Q: The target is DNA-binding protein HU-beta, from the Terrabacteria group.

Target sequence: MNQRELAWQVAKQLDYNKADVEEIIDCFLRNITTAMAAGEKVRLVGFGIFETHNRAGREGRNPQTGEKIFIPETKTPAFIAGRVLKDAVKHTPQTETPPLS

Starting antibody Fv, numbered sequentially along each chain: VH: DVQLQESGPSLVKPSQTLSLTCSVTGDSINSGSWSWIRKFPGNRLEYMGYVYYDGETFYNPSLKSRISITRDTSKNQYYLDLNSVTTEDTATYYCANGRHPYWGQGTLVTVSA VL: DIVLTQSPATLSVTPGNSVSLSCRASQSVFSLLHWYQQKSHESPRLLIKAASTLMSGIPSRFSGSGSGTDFTLSINSVETEDFGMYFCQQYLTPPRTFGGGTKLEIK

Structure prediction before any mutation:
């Protein structure tokens, strides 16, 4: 299931136009990106937390030459699943179920 | 100010096709989904299906291939056809919109010889 | 199909008392559950959407709670206008399905 298929499922469940829901979901994801880029956490109750982890700068090696190089500090996005989502996945039935649509 | 109104026969003989019309005023059927729901004697409700604004339909598998939901956007109406009816299809039939749930008043259809 | 089981089938209450109506789903519907009221000779009326959101114009004595498989409609201090049928409906998985209903009647 891709993003468009998910949007269309939501549109039918809630009786909205497909194009409108596509725009809403795109904007929703863009806002999560913007918040995380600003160092904010995005907490979705009953689902999980989007946050950014910092990795300190460190020394490494060029895999082509073996020379010492500096690997600068990086920010890595992460998702921390909540209890409700984890519990739902534990009880996933056999994978042969057809997609909704 | 959205209103839905069912119209059609109140008595249908077994093996015939039950045909109903839903007339919609105050909103356009070119947006959202437009549903048929029925209530049996004994107060059991069944969601029969819908036609979506782009013409896509969904039919409850319990009705198999007996059901058809169509529309005429120029009249702002949508329709239910239920083929090969039996006395078990006796019910009050409602048309309804899903997002802002507006329901028609309902029409009782009796299937009897 | 997701089966919704409502209990009790009939609930007799004296006006002024409080009641709770139960709806249980055969599998999780998260919070995608509606509560409807239907009085005699009327169409169903949406009371509560998405398990707990009270619709505009519905008295504050109505409330909904629950998620997953267990849901409750509560009516604090029942009034005579509240008697009738109450149905839950799930809208997660097509076809949408309704519970069998609870009849709220005067004791």
């Amino acid at each position: 299931m891709n993003q468009r298929e998910l949007a269309w499922q939501v549109a039918k469940q809630l009786d909205y136009n497909k194009a409108d829901v596509e725009e809403i979901i795109d904007c929703f994801l863009r806002n999560i990106t913007t918040a995380m880029a600003a160092g904010e956490k995005v907490r979705l109750v009953g689902f999980g937390i989007f946050e950014t982890h910092n990795r300190a700068g460190r020394e490494g090696r060029n895999p082509q030459t073996g020379e010492k190089i500096f690997i600068p500090e990086t920010k890595t996005p992460a998702f921390i699943a909540g209890r409700v989502l984890k519990d739902a996945v534990k009880h996933t039935p056999q994978t042969e179920t057809p997609p909704l649509s | 100010d959205v209103q839905l109104q069912e119209s059609g026969p109140s008595l249908v003989k077994p093996s015939q096709t039950l045909s109903l019309t839903c007339s919609v005023t105050g909103d356009s059927i070119n947006s959202g989904s437009w549903s048929w729901i029925r209530k049996f004697p004994g107060n059991r409700l069944e969601y029969m299906g819908y036609v979506y604004y782009d013409g896509e339909t969904f039919y409850n598998p319990s009705l198999k291939s007996r059901i058809s939901i169509t529309r005429d956007t120029s009249k702002n109406q949508y329709y239910l056809d239920l083929n090969s009816v039996t006395t078990e299809d006796t019910a009050t039939y409602y048309c309804a919109n899903g997002r802002h749930p507006y329901w028609g008043q309902g029409t009782l259809v009796t299937v009897s010889a | 199909d997701i089966v919704l089981t409502q209990s009790p089938a009939t609930l007799s209450v004296t006006p002024g008392n409080s009641v709770s109506l139960s709806c249980r789903a055969s599998q999780s519907v998260f919070s995608l559950l509606h509560w409807y009221q239907q009085k005699s000779h009327e169409s169903p009326r949406l009371l509560i959407k998405a398990a707990s959101t009270l619709m505009s114009g519905i008295p504050s004595r109505f409330s909904g709670s629950g998620s997953g498989t267990d849901f409750t409609l509560s009516i604090n201090s029942v009034e005579t206008e509240d008697f009738g049928m109450y149905f839950c409906q799930q809208y997660l998985t097509p076809p949408r399905t309704f519970g069998g209903g609870t009849k709220l009647e005067i004791k």

A: All structures and binding outcomes here are computed, not measured.

Q: The first round is heavy-chain Gly32→Val/Tyr50→Ser. Gly32 grazes target Asp15 and Asn17, and Tyr50 grazes Lys12. Does predicted binding improve?

A: No, it declines. The variant cannot be placed reliably, so contacts offer no explanation. The starting antibody remains the working design.

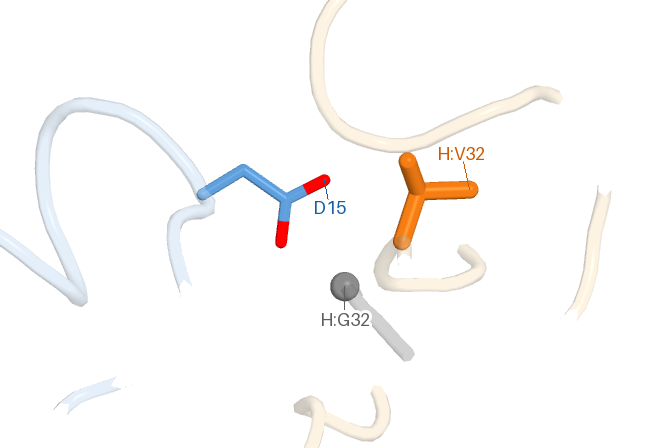
Heavy-chain Gly32→Val near target Asp15, with old side chains gray, new ones orange and target residues blue. In every panel, a dashed line is a polar contact in that particular model; the description keeps to bonds found in a majority of the models.

Q: Next is heavy-chain Gly32→Val/Tyr52→Phe/Asp54→Glu. Tyr52 lies against target Lys12 and Lys18 and hydrogen-bonds to the Tyr16 backbone; Asp54 salt-bridges Lys18. Is this predicted to outperform the working design?

A: No, it underperforms, with no dependable pose. Phenylalanine lacks tyrosine's hydrogen-bonding hydroxyl, which may contribute.

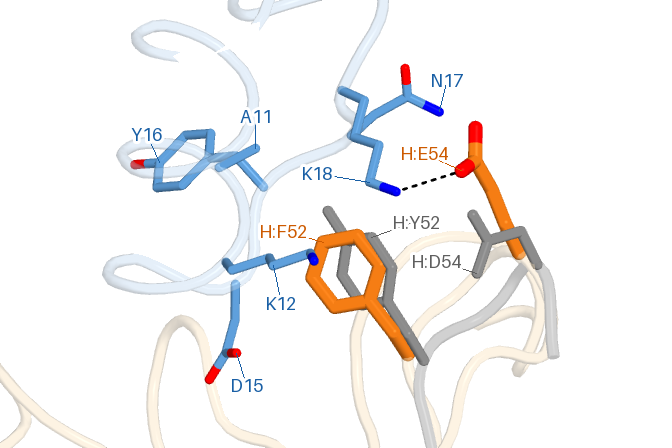
Heavy-chain Tyr52→Phe/Asp54→Glu with target Lys12, Tyr16 and Lys18.

Q: In the heavy chain, Ser33 and the Gly98 backbone hydrogen-bond to target Asp15, while Tyr53 rests on Asn17 and bonds to the Lys18 backbone. Does Ser33→Ile/Tyr53→His/Gly98→Tyr destabilize the modelled association?

A: Yes, it becomes less stable, and the placement is uncertain. Isoleucine cannot offer Asp15 a hydroxyl, one possible cost.

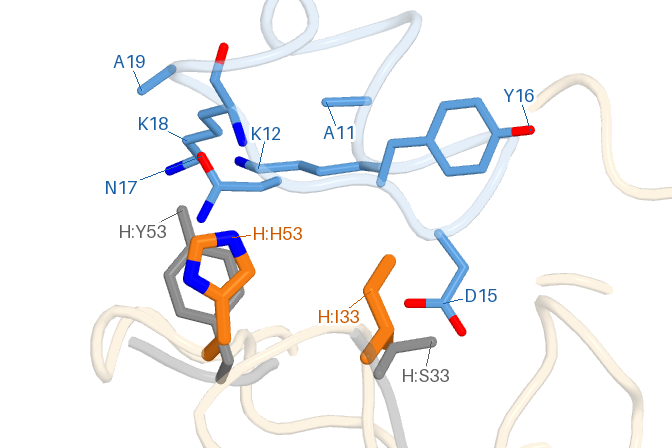
Heavy-chain Ser33→Ile/Tyr53→His with target Asp15, Asn17 and Lys18.

Q: Heavy-chain Tyr53→Phe/Asp54→Ser/Gly98→Asn alters contacts with target Asn17, Lys18 and Asp15. Would I regret ordering it?

A: Probably; predicted binding worsens. No trustworthy pose emerges, but removing a hydroxyl and a negative charge beside Lys18 could hurt.

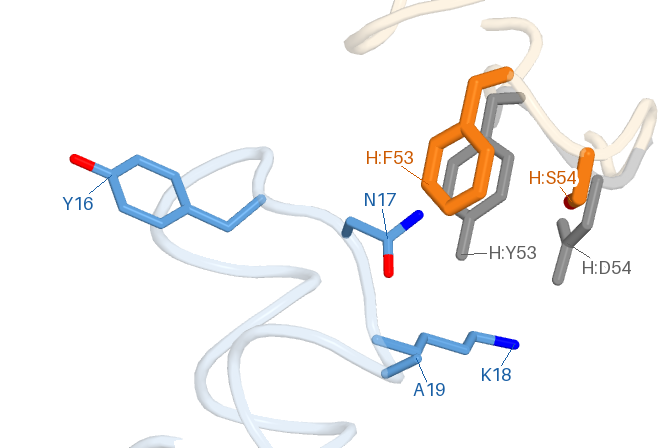
Heavy-chain Tyr53→Phe/Asp54→Ser with target Asn17 and Lys18.

Q: Consider heavy-chain Tyr52→Trp/Arg99→Asn. Tyr52 spans target Lys12 and Lys18; Arg99, in CDR-H3, leans on Asp15 and Tyr16 and bonds to Asp15 through its backbone. Is binding expected to improve?

A: No, it declines, and the geometry is unresolved. Losing a positive charge near Asp15 is a plausible cause.

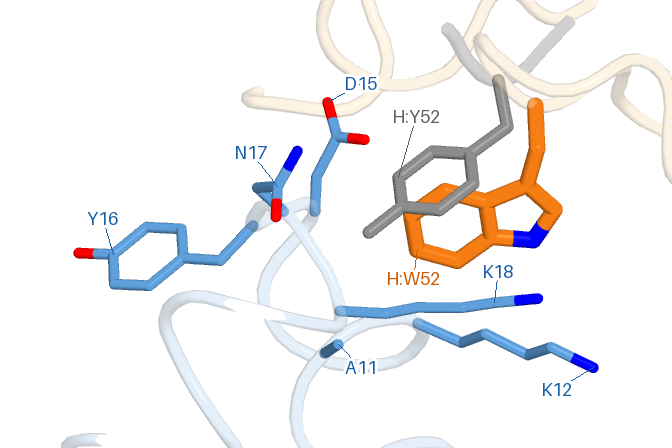
Heavy-chain Tyr52→Trp with target Lys12, Tyr16 and Lys18.

Q: Heavy-chain Gly32→Tyr/Tyr53→Asn/Arg99→Asn changes residues facing target Asp15 through Lys18. Is it correct that this outperforms the working design?

A: Incorrect; it is predicted to underperform. Without a reliable pose the cause stays open, and the starting antibody still stands.

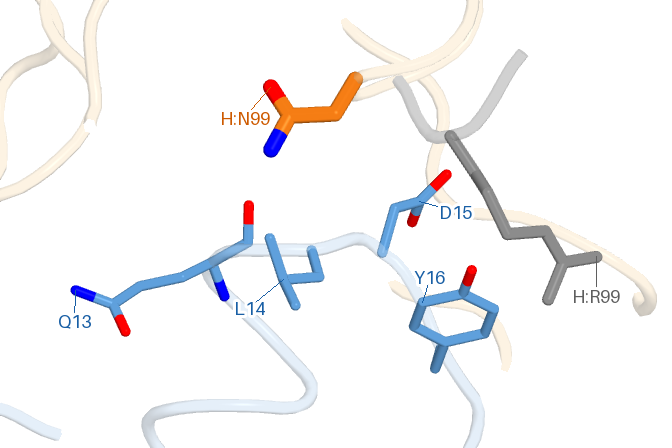
Heavy-chain Arg99→Asn, overlaid on the earlier pose, with target Asp15 and Tyr16.

Q: In light-chain CDR-L3, the Leu92 backbone hydrogen-bonds to target Gln13, and Pro94 brushes target Leu100. Does Leu92→Gly/Pro94→Asp make the association less stable?

A: No, it is predicted to become more stable, and this becomes the working design. Gly92 loses the bond, but Asp94 meets Gln13. Light-chain Phe30 gains contact with target Gly46 and Phe47, and heavy-chain Tyr52 with Ala11. A more flexible loop may let the antibody settle more closely.

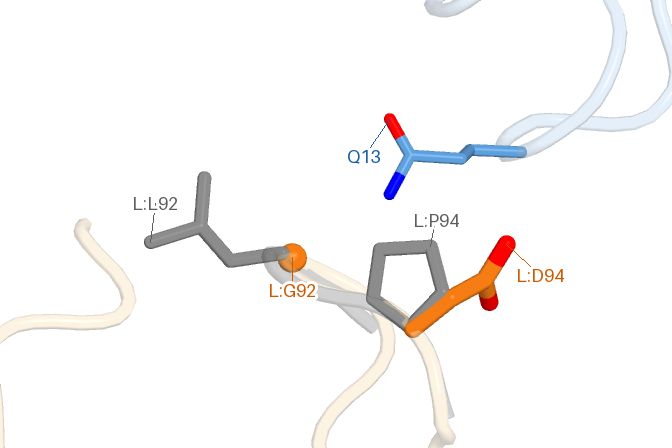
Light-chain Leu92→Gly/Pro94→Asp near target Gln13, with the old binder overlaid on the new pose.

Q: Heavy-chain Gly32 and Gly98 now only skim target Asp15, while Glu56 salt-bridges Lys12 and Lys18. Would I regret ordering Gly32→His/Glu56→Asp/Gly98→Phe?

A: No, predicted binding improves, and all three edits carry forward. Phe98 covers Leu14 and Asp15, Asp56 concentrates on Lys12, and His32 only skims Asp15. Heavy-chain Ser33 loses a hydrogen bond to Asp15. Burying hydrophobic Leu14 may outweigh the lost bonds, though no edit is isolated.

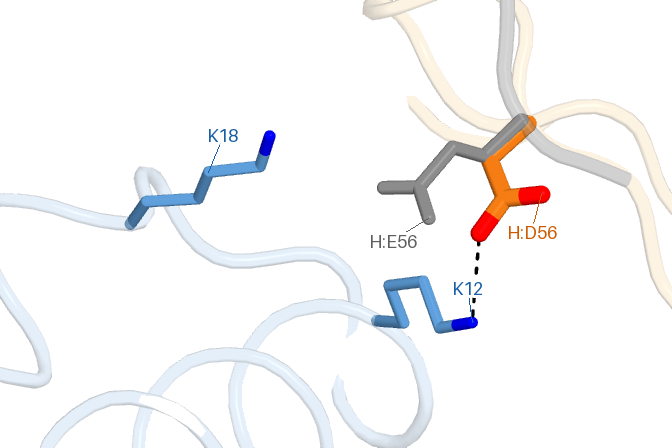
Heavy-chain Glu56→Asp with target Lys12 and Lys18.

Q: Heavy-chain Tyr52 touches target Ala11, Lys12, Lys18 and the Tyr16 backbone; Arg99 touches Asp15 and Tyr16. Does Tyr52→Phe/Arg99→His improve modelled binding?

A: No, it declines. Phe52 keeps only Lys12, and His99 moves to Leu14. Heavy-chain His32 and Ser33 gain bonds to Asp15, but Tyr53 lets go of Asn17 and Lys18. The Tyr52 hydroxyl may help hold CDR-H2 in position.

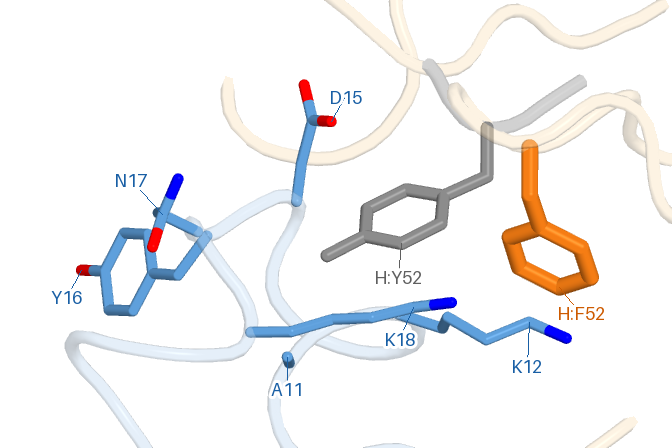
Heavy-chain Tyr52→Phe with target Lys12, Tyr16 and Lys18.

Q: Heavy-chain Arg99→Phe/light-chain Asp94→Ser replaces residues lying on target Asp15 and Tyr16, and lightly on Gln13, respectively. Is it predicted to outperform the working design?

A: No, it falls far short, with no credible pose. A nonpolar ring probably suits Asp15 less than arginine does.

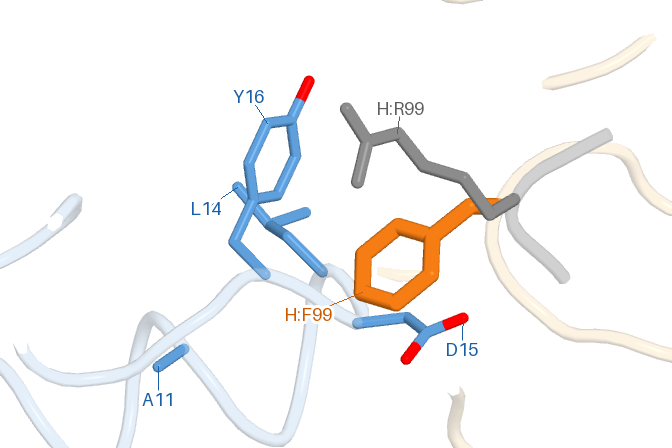
Heavy-chain Arg99→Phe, overlaid on the earlier pose, with target Asp15 and Tyr16.

Q: Heavy-chain Tyr52 bonds to the target Tyr16 backbone, and light-chain Gly92 grazes Gln13. Does heavy-chain Tyr52→Trp/light-chain Gly92→Leu destabilize the predicted association?

A: Yes, greatly. Trp52 contacts Ala11, Lys12, Tyr16 and Lys18 but lacks the hydrogen bond. Leu92 regains its backbone bond to Gln13, and other polar contacts appear, yet heavy-chain Phe98 leaves Leu14 and Asp15. The added bulk may shift the fit.

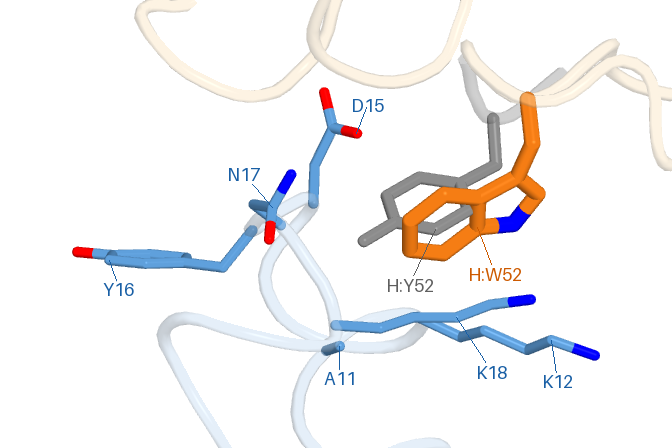
Heavy-chain Tyr52→Trp with target Ala11, Lys12, Tyr16 and Lys18.

Q: Heavy-chain Tyr52, Tyr53 and Arg99 together cover target Asp15 through Lys18. Would I regret ordering Tyr52→Gln/Tyr53→Asp/Arg99→Asn?

A: Probably; predicted binding gets far worse. Gln52 and Asn99 bond to the Lys12 and Leu14 backbones, respectively, but Asp53 sits near Asp15, and heavy-chain Asp54 loses its Lys18 salt bridge. Charge repulsion and lost aromatic surface likely contribute.

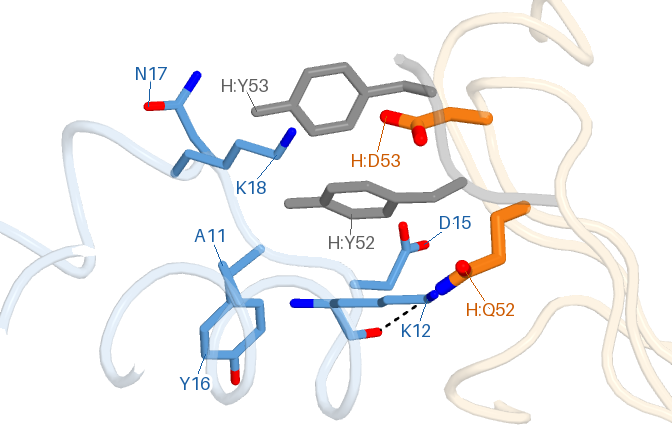
Heavy-chain Tyr52→Gln/Tyr53→Asp with target Lys12, Asp15 and Lys18.

Q: With heavy-chain Tyr52→Trp/Tyr53→Asp/Arg99→Asn, changing those same contacts, does predicted binding improve?

A: No, it drops sharply, and the pose is unreliable. A ring at position 52 apparently cannot rescue this combination.

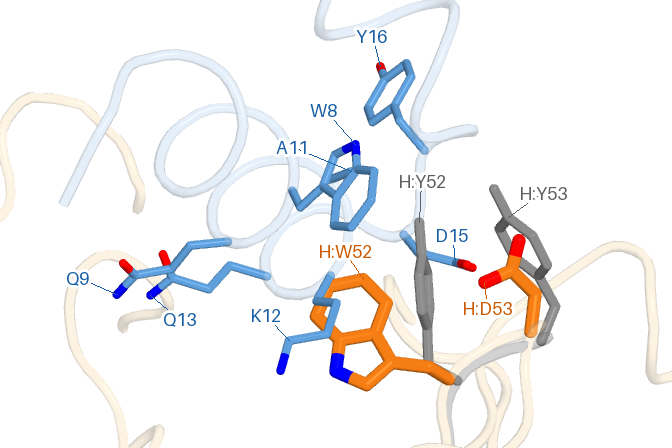
Heavy-chain Tyr52→Trp/Tyr53→Asp, overlaid on the earlier pose, with target Lys12, Asp15 and Tyr16.

Q: Heavy-chain Phe98 and Arg99 cover target Leu14 through Tyr16, and light-chain Asp94 brushes Gln13. Does heavy-chain Phe98→Gly/Arg99→Asn with light-chain Asp94→Phe outperform the working design?

A: No, it is predicted to underperform. Gly98 and Phe94 make no lasting contact, while Asn99 touches Asp15 and bonds to the Leu14 backbone. New hydrogen bonds elsewhere seem not to repay the lost coverage.

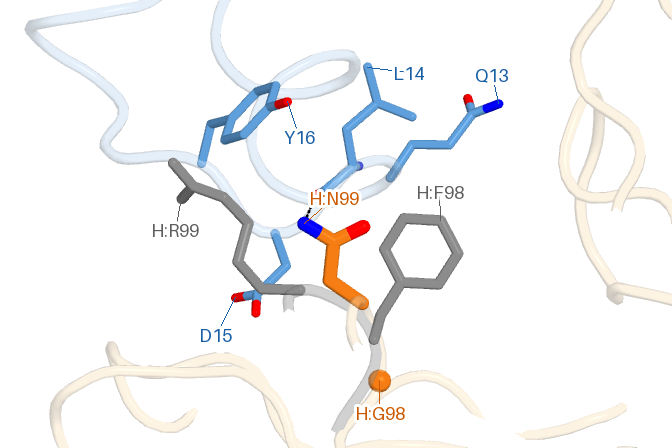
Heavy-chain Phe98→Gly/Arg99→Asn with target Leu14, Asp15 and Tyr16.

Q: Heavy-chain Asp56 pairs with target Lys12 and Phe98 covers Leu14; light-chain Arg96 bonds to the Gln13 backbone. Does heavy-chain Asp56→Asn/Phe98→His with light-chain Arg96→Tyr destabilize the association?

A: Yes, it is predicted to be much less stable, with no settled pose. Neutralizing Lys12's partner or putting a polar ring by Leu14 could matter, as could losing Arg96.

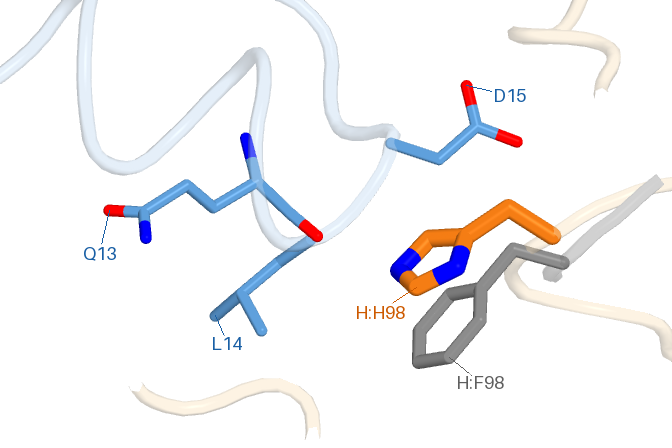
Heavy-chain Phe98→His, overlaid on the earlier pose, with target Gln13, Leu14 and Asp15.

Q: Heavy-chain Ile29 and Ser31, in CDR-H1, have no consistent target contact. Would I regret ordering Ile29→Lys/Ser31→Val?

A: No, predicted binding improves, making this the working design. Lys29 makes no steady contact and Val31 only grazes target Asp15. However, heavy-chain His32 now nestles against Asp15 and hydrogen-bonds to it, while Ser33 and Phe98 lose packing there. The benefit may be indirect, through a reshaped loop.

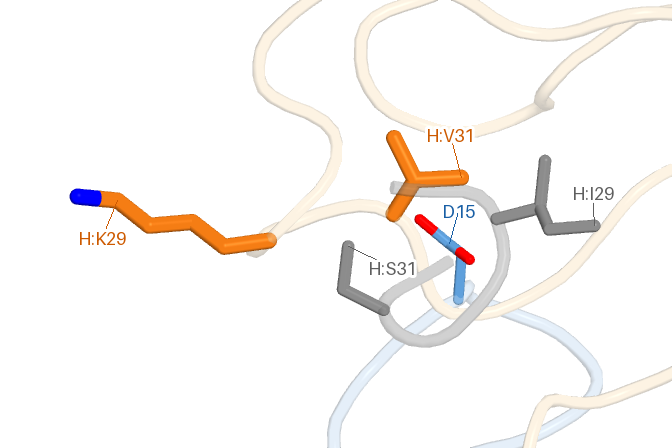
Heavy-chain Ile29→Lys/Ser31→Val near target Asp15.

Q: Heavy-chain Ser33 hydrogen-bonds to target Asp15 through both backbone and side chain here, and Phe98 rests on Leu14. Does Ser33→Asp/Phe98→Trp improve predicted binding?

A: No, it declines steeply. Trp98 reaches Gln13 and Leu14, and Asp33 keeps the backbone bond, but heavy-chain Arg99 loses the salt bridge and hydrogen bond it was making with Asp15. An acid pressed against Asp15 likely disrupts this network, although tryptophan's bulk may contribute.

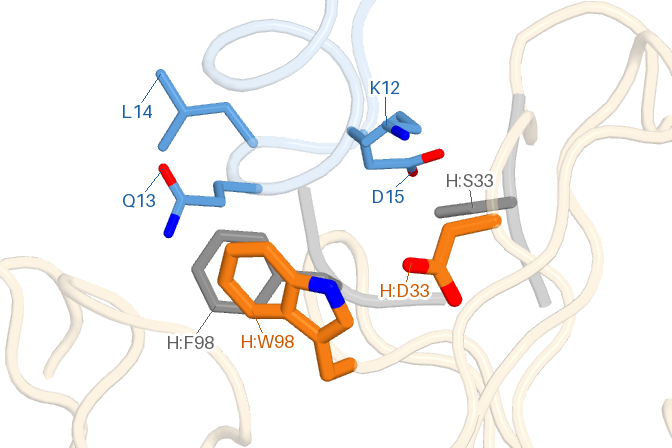
Heavy-chain Ser33→Asp/Phe98→Trp with target Gln13, Leu14 and Asp15.

Q: Heavy-chain His32 and Arg99 both bond to target Asp15 and touch Tyr16. Is His32→Val/Arg99→Trp predicted to outperform the working design?

A: No, it does far worse and cannot be placed with confidence. Stripping polar partners from Asp15 is the likely cost.

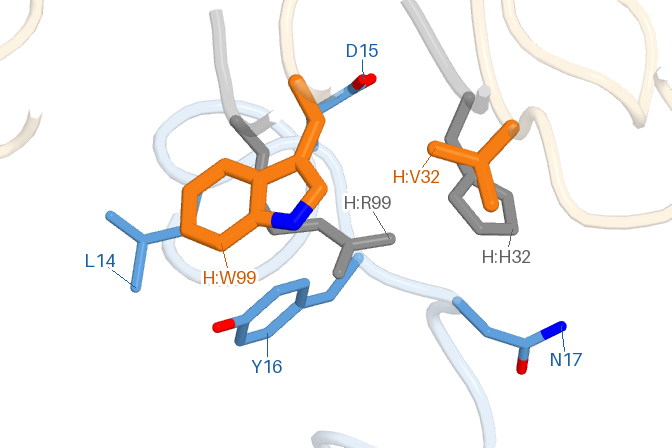
Heavy-chain His32→Val/Arg99→Trp with target Asp15, Tyr16 and Asn17.

Q: Which design is best overall?

A: The one carrying heavy-chain Ile29→Lys/Ser31→Val/Gly32→His/Glu56→Asp/Gly98→Phe and light-chain Leu92→Gly/Pro94→Asp. It is predicted to bind far better than the start, with moderate confidence in its interface.

Final sequences: VH: DVQLQESGPSLVKPSQTLSLTCSVTGDSKNVHSWSWIRKFPGNRLEYMGYVYYDGDTFYNPSLKSRISITRDTSKNQYYLDLNSVTTEDTATYYCANFRHPYWGQGTLVTVSA VL: DIVLTQSPATLSVTPGNSVSLSCRASQSVFSLLHWYQQKSHESPRLLIKAASTLMSGIPSRFSGSGSGTDFTLSINSVETEDFGMYFCQQYGTDPRTFGGGTKLEIK

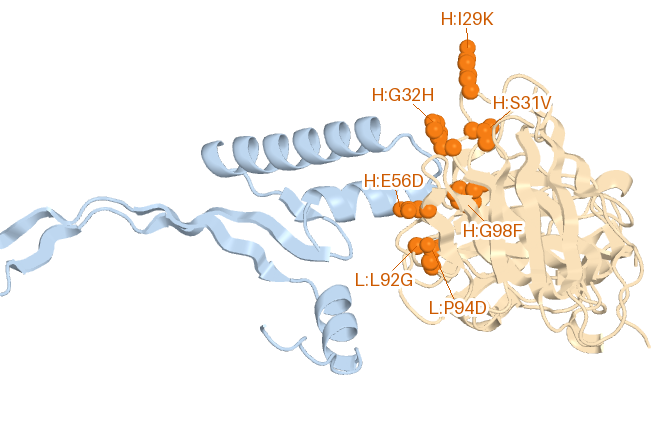
The final complex, with the target pale blue, the binder pale orange and side chains differing from the start as orange spheres.

Q: What does this target want from a binder?

A: The predictions favor a grip on target Ala11 through Lys18, where a helix ends in a loop. Asp15 is central and suits hydrogen-bond donors and positive charge, supplied by heavy-chain His32, Ser33, Asn97 and Arg99. Heavy-chain Tyr52 and Tyr53 combine flat rings with bonds to the target backbone, while Asp54 and Asp56 counter target Lys18 and Lys12.

Target Leu14 suits aromatic cover from heavy-chain Phe98 and light-chain Tyr91. Light-chain Arg96 holds the target Gln13 backbone, and Phe30 extends the interface to Gly46 and Phe47. Loop residues with little direct contact also seem to matter.

The predictions disfavor acids beside target Asp15, nonpolar replacements for its partners, and substitutions at heavy-chain Tyr52, Tyr53 or Arg99. Because every round combines edits, these single-position preferences remain inferences.